# Fitting a minibinder to an ABM domain-containing protein

The site on this ABM domain-containing protein from Listeria grayi poses a mixed chemical problem. It presents a strand edge, a hydrophobic patch between strand and helix, and a rim carrying both positive and negative charges. The starting minibinder meets it with 67 residues, folded into a short strand and three helices.

Target sequence: MDAVFGLLTNFHTKPEDQEKLAEILLRAAEALEDYQTCLQYQVILNANDREVVSVLEVWTDKGHHEASLENPATVEAINEARSLILSVERQKEFDFIGGKGI

Starting binder sequence: QNRLVFPVEQMEEQREEYERFFSDEEIERFREIMGDEDDEDFMFYLMLRFMDRMQDEMERERRRRQQ

The two are predicted to dock like this:
């Protein structure tokens, strides 16, 4: 079974910044639309925690994820988001082996 | 669970550790990518790249022990 690279990142914010950060990250997701190697880039809010925005990413391999960090649109999103972020938590990397929507 | 948590307000204190982890060539490349952004933007970017590299090292070590 062929696995693909997944990662889950939690961006911690002040409650008043959660929606702003989510909007920035959704624009970053739109900038990845032409990346055929990006299989998923999902921005996730937790109804019980207004201090976090999460991103689930699935890539054909980690090398393509790393290459995307050199993309000007991605760098612009990172720079725009920085002042809203109190901490970054990389929860773990995954092997995605299939499912609906992939 | 091997979670990595990077508090942004502490990134300056960790700067030497992040920079020592990367080669001079890699640091120069990151600065070229960031251009003339202020030092805090560069440090945040460096922290993100460090996070990815630490996860790579942890995964390689885990696989090595399973062989």
């Amino acid at each position: 079974m062929d696995a693909v690279f997944g990662l889950l990142t939690n961006f911690h914010t002040k409650p008043e910044d959660q929606e702003k950060l989510a909007e920035i990250l959704l624009r970053a997701a739109e900038a990845l639309e032409d990346y055929q190697t990006c299989l998923q880039y999902q921005v996730i809010l937790n109804a019980n925690d207004r201090e976090v925005v999460s991103v689930l990413e699935v890539w054909t391999d980690k090398g393509h994820h790393e290459a995307s960090l050199e993309n000007p649109a991605t760098v612009e999103a990172i720079n725009e988001a920085r002042s809203l972020i109190l901490s970054v938590e990389r929860q773990k990397e995954f092997d995605f082996i299939g499912g609906k929507g992939i | 669970q091997n979670r990595l948590v990077f508090p942004v307000e502490q990134m300056e204190e960790q700067r030497e550790e992040y920079e020592r982890f990367f080669s001079d060539e890699e640091i120069e490349r990151f600065r070229e990518i960031m251009g003339d952004e202020d030092d805090e933007d560069f440090m945040f970017y460096l922290m993100l790249r460090f996070m990815d590299r630490m996860q790579d090292e942890m995964e390689r070590e885990r696989r090595r022990r399973q062989q």

All structures and binding effects here are computed predictions, with no experimental measurement behind them. Each step mutates the baseline, the best design so far, and its mutations are carried forward only if it becomes the new baseline.

## Step 1: Phe44 to Leu and Tyr45 to Phe

Binder Phe44 nestles among target Ile78, Arg82, Ile85 and Val88. Binder Tyr45 touches target Leu69 and Ile78 and hydrogen bonds to the Leu69 backbone. By the model, the mutant is far less likely to bind. It has no reliable placement, perhaps because it loses both bulk and a hydroxyl.

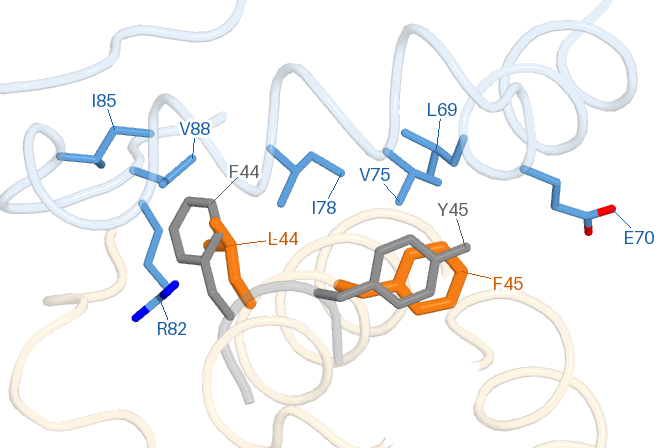
Phe44 to Leu and Tyr45 to Phe near target Leu69, Ile78 and Val88, with old side chains gray, new ones orange and target residues blue. In every panel, a dashed line is a polar contact in that particular model; the description keeps to bonds found in a majority of the models.

## Step 2: Glu9 to Leu and Phe44 to Glu

Binder Glu9 grazes target Leu86, while Phe44 covers the hydrophobic patch. Predicted binding becomes far less likely, and no dependable complex emerges. Burying a carboxylate is the probable cost, although the mutations are not separated.

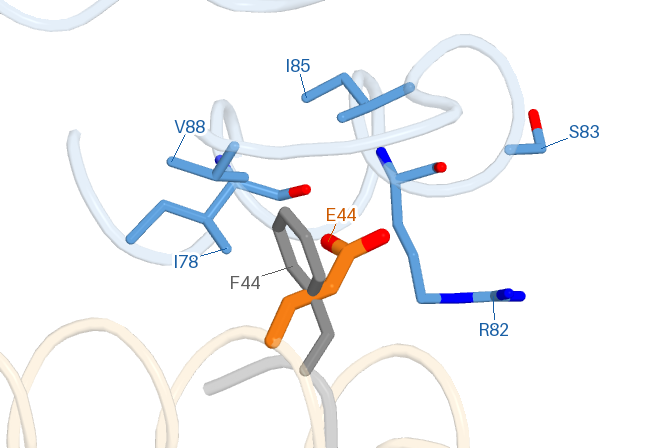
Phe44 to Glu, overlaid on the earlier pose, beside target Ile78, Ile85 and Val88.

## Step 3: Leu4 to Tyr and Tyr45 to Asn

Binder Leu4 pairs its backbone with target Arg90, and Tyr45 spans target Leu69 and Ile78. The model rates this variant less likely to bind. Tyr4 keeps the pairing, but Asn45 trades the tyrosine's contacts for a hydrogen bond to target Asn79, probably a poor exchange.

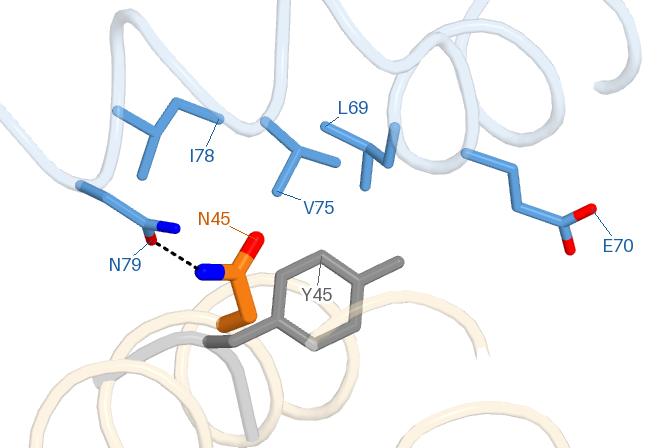
Tyr45 to Asn near target Leu69, Ile78 and Asn79.

## Step 4: Glu9 to Leu and Asp52 to Asn

Binder Glu9 is peripheral. Binder Asp52 hydrogen bonds to target Lys62 and His65 and forms a salt bridge with target Arg90, but lies near the target's acidic Glu66. The computed likelihood of binding is about unchanged. Leu9 stays peripheral, Asn52 hydrogen bonds to Arg90, and binder Arg49 gains a salt bridge to Glu66. Gains and losses may cancel.

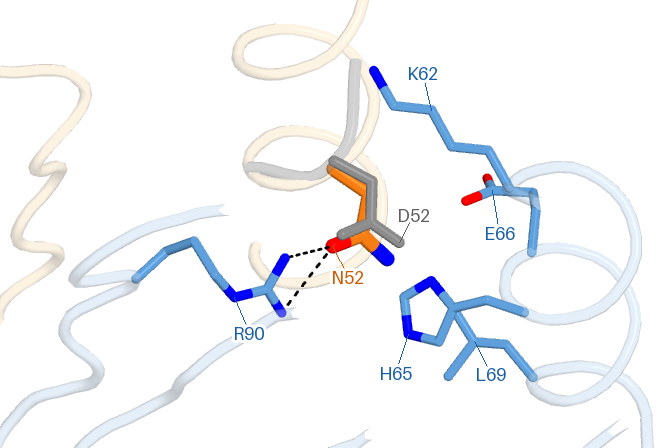
Asp52 to Asn among target His65, Glu66 and Arg90.

## Step 5: Phe6 to Pro and Arg29 to Val

Binder Phe6 shares a backbone hydrogen bond with target Val88, and binder Arg29 pairs with target Glu70. Binding is far less likely in the model, which cannot place the binder reliably. Proline lacks an amide hydrogen and plausibly disrupts the strand, while valine cannot form the salt bridge.

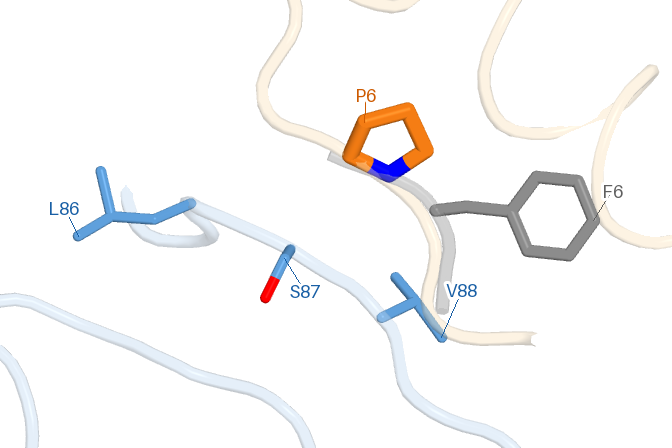
Phe6 to Pro, overlaid on the earlier pose, beside target Leu86, Ser87 and Val88.

## Step 6: Asp41 to Tyr and Met51 to Glu

On the binder's third helix, Asp41 touches target Asn79 and pairs with target Arg82, while Met51 rests against target Val88 and Arg90. This pair leaves the design much less likely to bind, by the model. Its position is uncertain, but crowding at 41 or a charge against Val88 could be responsible.

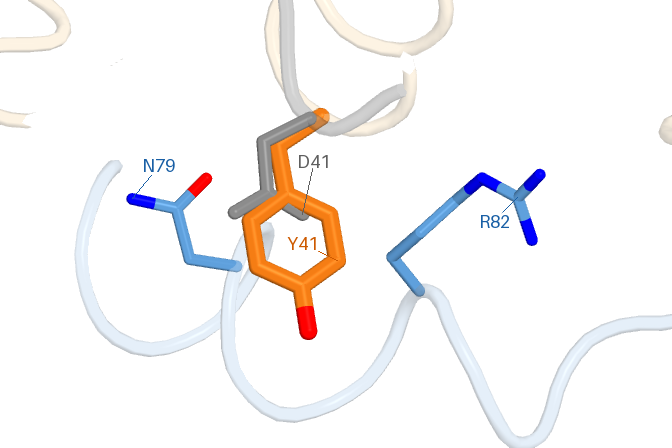
Asp41 to Tyr beside target Asn79 and Arg82.

## Step 7: Leu4 to Asp and Glu40 to Arg

Binder Leu4 bonds through its backbone, and binder Glu40 forms a salt bridge with target Arg82. The variant is predicted to be about as likely to bind as the baseline. Asp4 keeps the backbone bond, Arg40 lies against Arg82 despite their like charges, and binder Arg3 loses its bridge to target Glu89. These salt bridges appear dispensable.

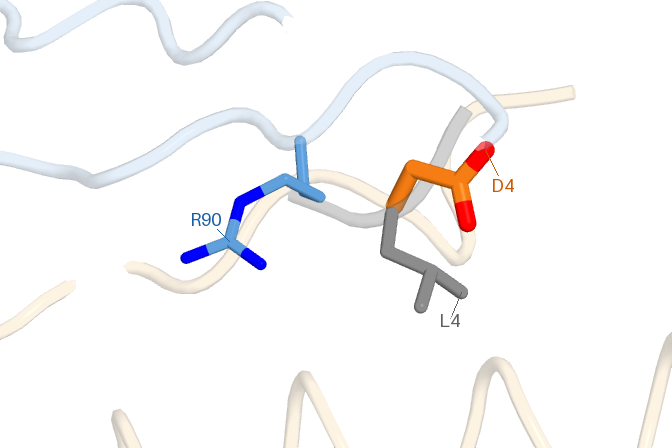
Leu4 to Asp opposite target Arg90.

## Step 8: Tyr45 to Phe and Asp52 to Ala

Binder Tyr45 hydrogen bonds to target Leu69, and binder Asp52 engages target Lys62, His65 and Arg90. The modelled chance of binding falls. Phe45 still touches Leu69 but loses the hydrogen bond and target Ile78, while Ala52 hardly reaches the target. New bridges from binder Arg49 to target Glu66 and Glu70 apparently cannot compensate.

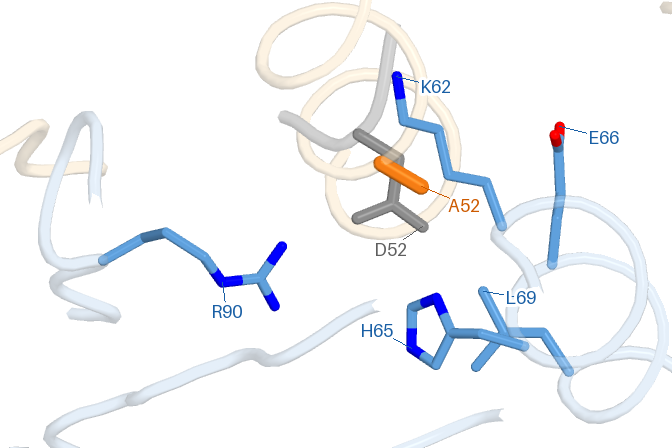
Asp52 to Ala near target Lys62, His65 and Arg90.

## Step 9: Asp52 to Asn and Glu59 to Arg

Binder Asp52 sits between target Arg90 and Glu66, while binder Glu59 has no lasting contact. By the model, this design is more likely to bind, and it becomes the baseline.

Asn52 hydrogen bonds to both Glu66 and Arg90, Arg59 pairs with target Glu93, and binder Arg49 pairs with Glu66. Because Asn52 brings no net gain in step 4, position 59 may make the difference, perhaps by removing an acid near Glu93.

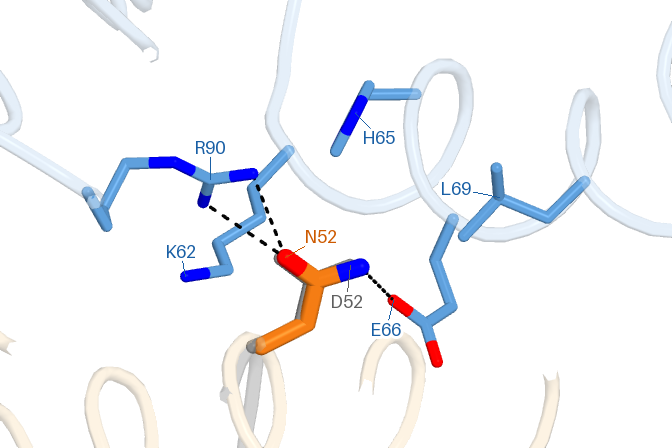
Asp52 to Asn with target Glu66 and Arg90.

## Step 10: Glu40 to Ile and Gln55 to Arg

Binder Glu40 pairs with target Arg82. Binder Gln55 hydrogen bonds to target Arg90 and touches target Glu93. The prediction makes binding far less likely and offers no trustworthy arrangement. Since position 40 tolerates change in step 7, repulsion between Arg55 and Arg90 is the stronger suspect.

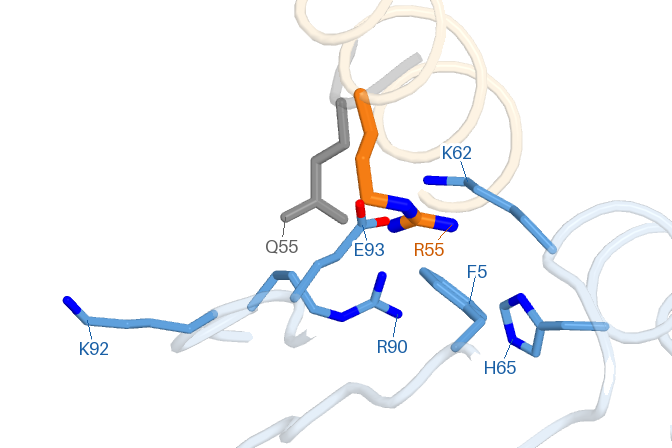
Gln55 to Arg, overlaid on the earlier pose, near target Arg90 and Glu93.

## Step 11: Phe21 to Met and Asp41 to Asn

Phe21, in the binder's first helix, makes no regular target contact, whereas Asp41 bridges to target Arg82. The model finds binding more likely, so both mutations enter the baseline. Met21 remains off the interface, Asn41 hydrogen bonds to Arg82, and binder Glu37 gains a hydrogen bond to target Asn79. A neutral amide may suit this acidic stretch of the binder, though Met21 could also help indirectly.

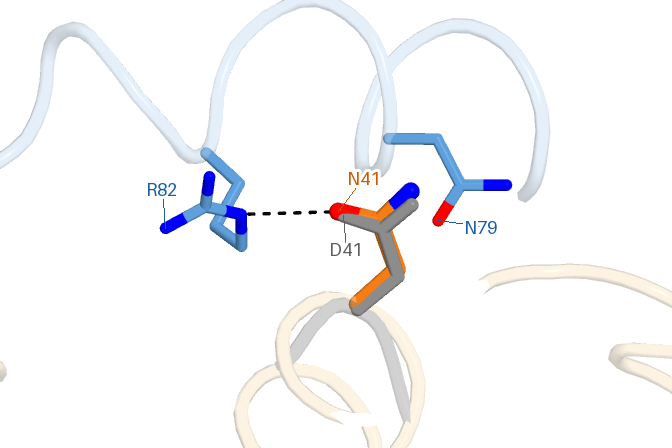
Asp41 to Asn beside target Asn79 and Arg82.

## Step 12: Leu4 to Val and Arg59 to Leu

Binder Leu4 pairs with the target strand, and binder Arg59 with target Glu93. The result is less likely to bind, by the model. Val4 preserves the backbone bond, Leu59 leans on Glu93, and binder Gln55 loses contact with that glutamate. A nonpolar group against a carboxylate may be unfavorable.

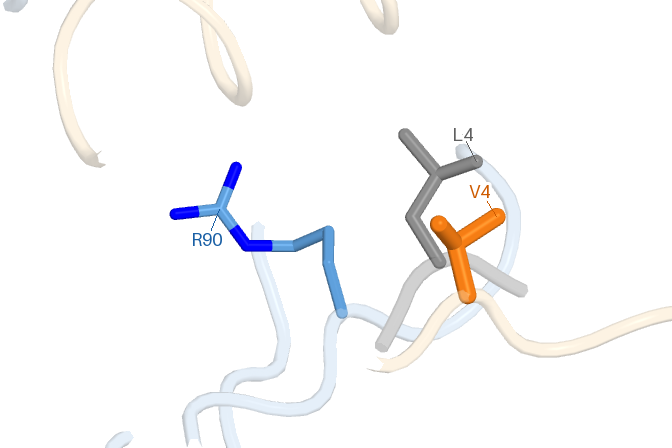
Leu4 to Val opposite target Arg90.

## Step 13: Glu37 to Lys and Tyr45 to Met

Glu37, in a binder loop, hydrogen bonds to target Asn79, as binder Tyr45 does to target Leu69. The predicted likelihood of binding drops sharply. Lys37 switches to target Glu76, and Met45 keeps the hydrophobic contacts without the hydrogen bond. Either lost bond could matter.

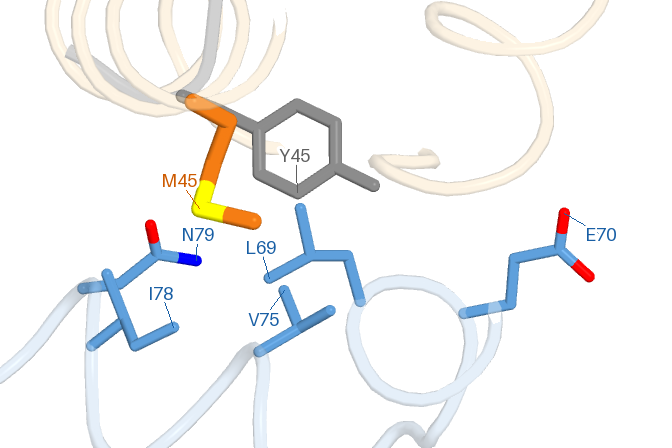
Tyr45 to Met near target Leu69 and Ile78.

## Step 14: Leu4 to Met and Arg59 to Gln

Binder Leu4 and Arg59 contact target Arg90 and Glu93, respectively. The model sees binding as about equally likely. Met4 retains the backbone bond, while Gln59 only brushes target Lys62 and Glu93. The salt bridge at 59 therefore seems optional if the residue stays polar.

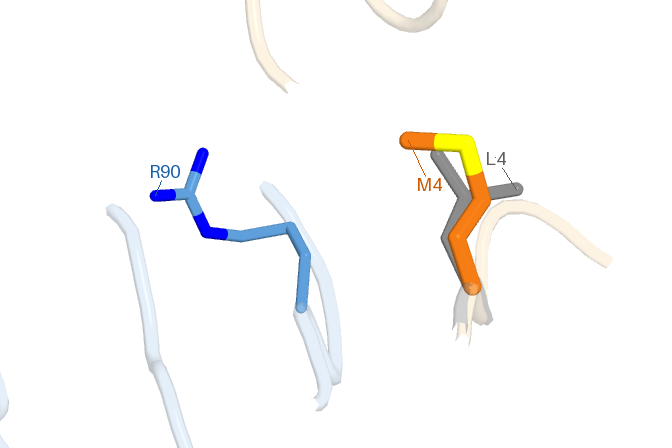
Leu4 to Met opposite target Arg90.

## Step 15: Phe44 to Tyr and Arg49 to Gln

Binder Phe44 occupies the hydrophobic patch, and binder Arg49 touches target Leu69 while bridging to target Glu66. Computed binding is far less likely, with no well-defined complex. A buried hydroxyl, the missing charge, or both may explain this.

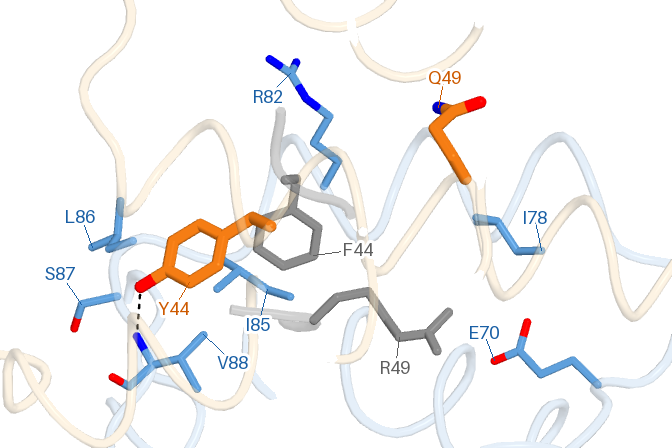
The Phe44 to Tyr and Arg49 to Gln variant near target Glu70, Ile78, Ile85 and Val88.

## Step 16: Leu4 to Lys and Pro7 to Leu

In the binder strand, Leu4 bonds to target Arg90 and Pro7 skims target Leu86 and Ser87. By the model, the mutant is much less likely to bind. The binder shifts: Lys4 loses the backbone bond, Leu7 makes only glancing contacts, and binder Arg3 and Val5 leave target Glu89. Proline may have set the strand's shape, or Arg90 may repel the lysine.

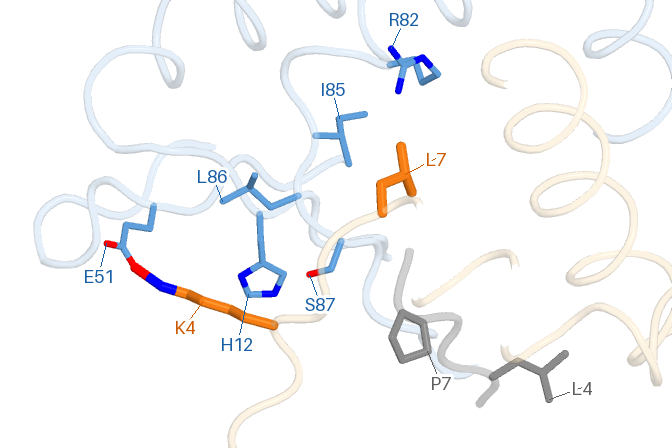
Leu4 to Lys and Pro7 to Leu, with the old binder overlaid on the new pose, near target Ile85, Leu86 and Ser87.

## Step 17: Met34 to Pro and Gln55 to Met

Binder Met34 touches target Val75 from a loop, and binder Gln55 contacts target Arg90 and Glu93. Binding becomes more likely in the model, making this the baseline.

The Pro34 backbone hydrogen bonds to target Asn79, which binder Glu37 releases. Met55 lies against Arg90 without the glutamine's hydrogen bond. Binder Asn2, Ile33 and Asp38 gain contacts with target Lys92, Val75 and Arg82, respectively. Proline may organize the loop, but neither mutation is tested alone.

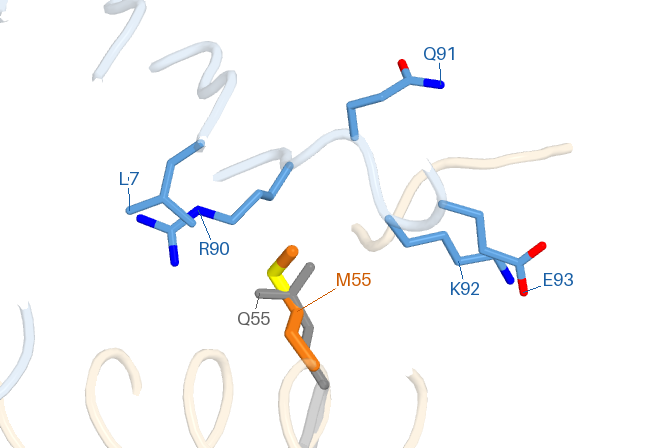
Gln55 to Met near target Arg90 and Glu93.

## Step 18: Asp36 to Pro and Arg60 to Glu

Binder Asp36 has no consistent target partner, and binder Arg60 lies near the similarly charged target Lys62. The model judges this variant less likely to bind. Neither new residue holds a target contact, and binder Pro34 and Asp38 lose their bonds to target Asn79 and Arg82. A second proline may distort the loop enough to outweigh any relief of repulsion.

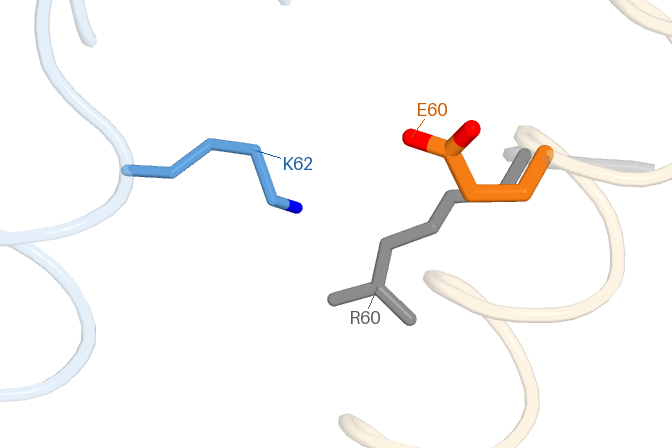
Arg60 to Glu near target Lys62.

## What this target wants from a binder

The best design comes from step 17 and is predicted to be far more likely to bind than the start. It carries Phe21 to Met, Met34 to Pro, Asp41 to Asn, Asp52 to Asn, Gln55 to Met and Glu59 to Arg.

Final binder sequence: QNRLVFPVEQMEEQREEYERMFSDEEIERFREIPGDEDDENFMFYLMLRFMNRMMDEMRRERRRRQQ

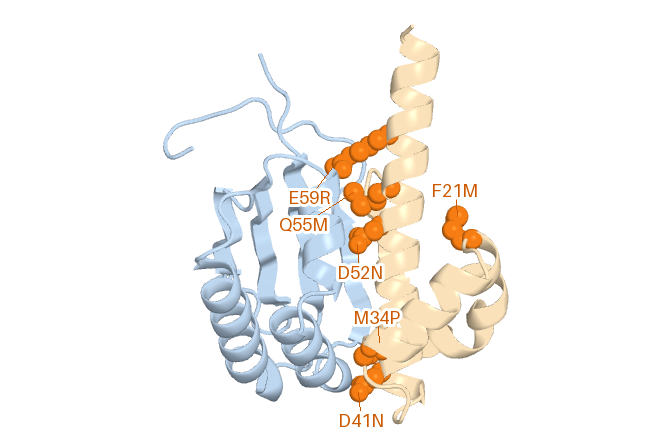
The final complex, with the target pale blue, the binder pale orange and side chains that differ from the start as orange spheres.

The predictions favor two binder anchors, inferred from paired mutations. One is backbone pairing from positions 2, 4, 6 and 8 to target Lys92, Arg90, Val88 and Leu86, with some side-chain freedom at 4. The other is Phe44 on the hydrophobic patch, supported by Leu48 and Met51, with Tyr45 bonding to the target Leu69 backbone.

Around these anchors, the model favors neutral amides at binder positions 41 and 52, proline at 34, methionine at 55, and arginine at 49 facing target Glu66 and Glu70. Position 59 accepts arginine or glutamine, and in the final complex it touches target Phe5 rather than Glu93.

The predictions argue against replacing either aromatic anchor. They also suggest avoiding proline at binder positions 6 and 36, tyrosine at 41, glutamate at 51, arginine at 55, leucine at 59, and lysine at 4 combined with leucine at 7.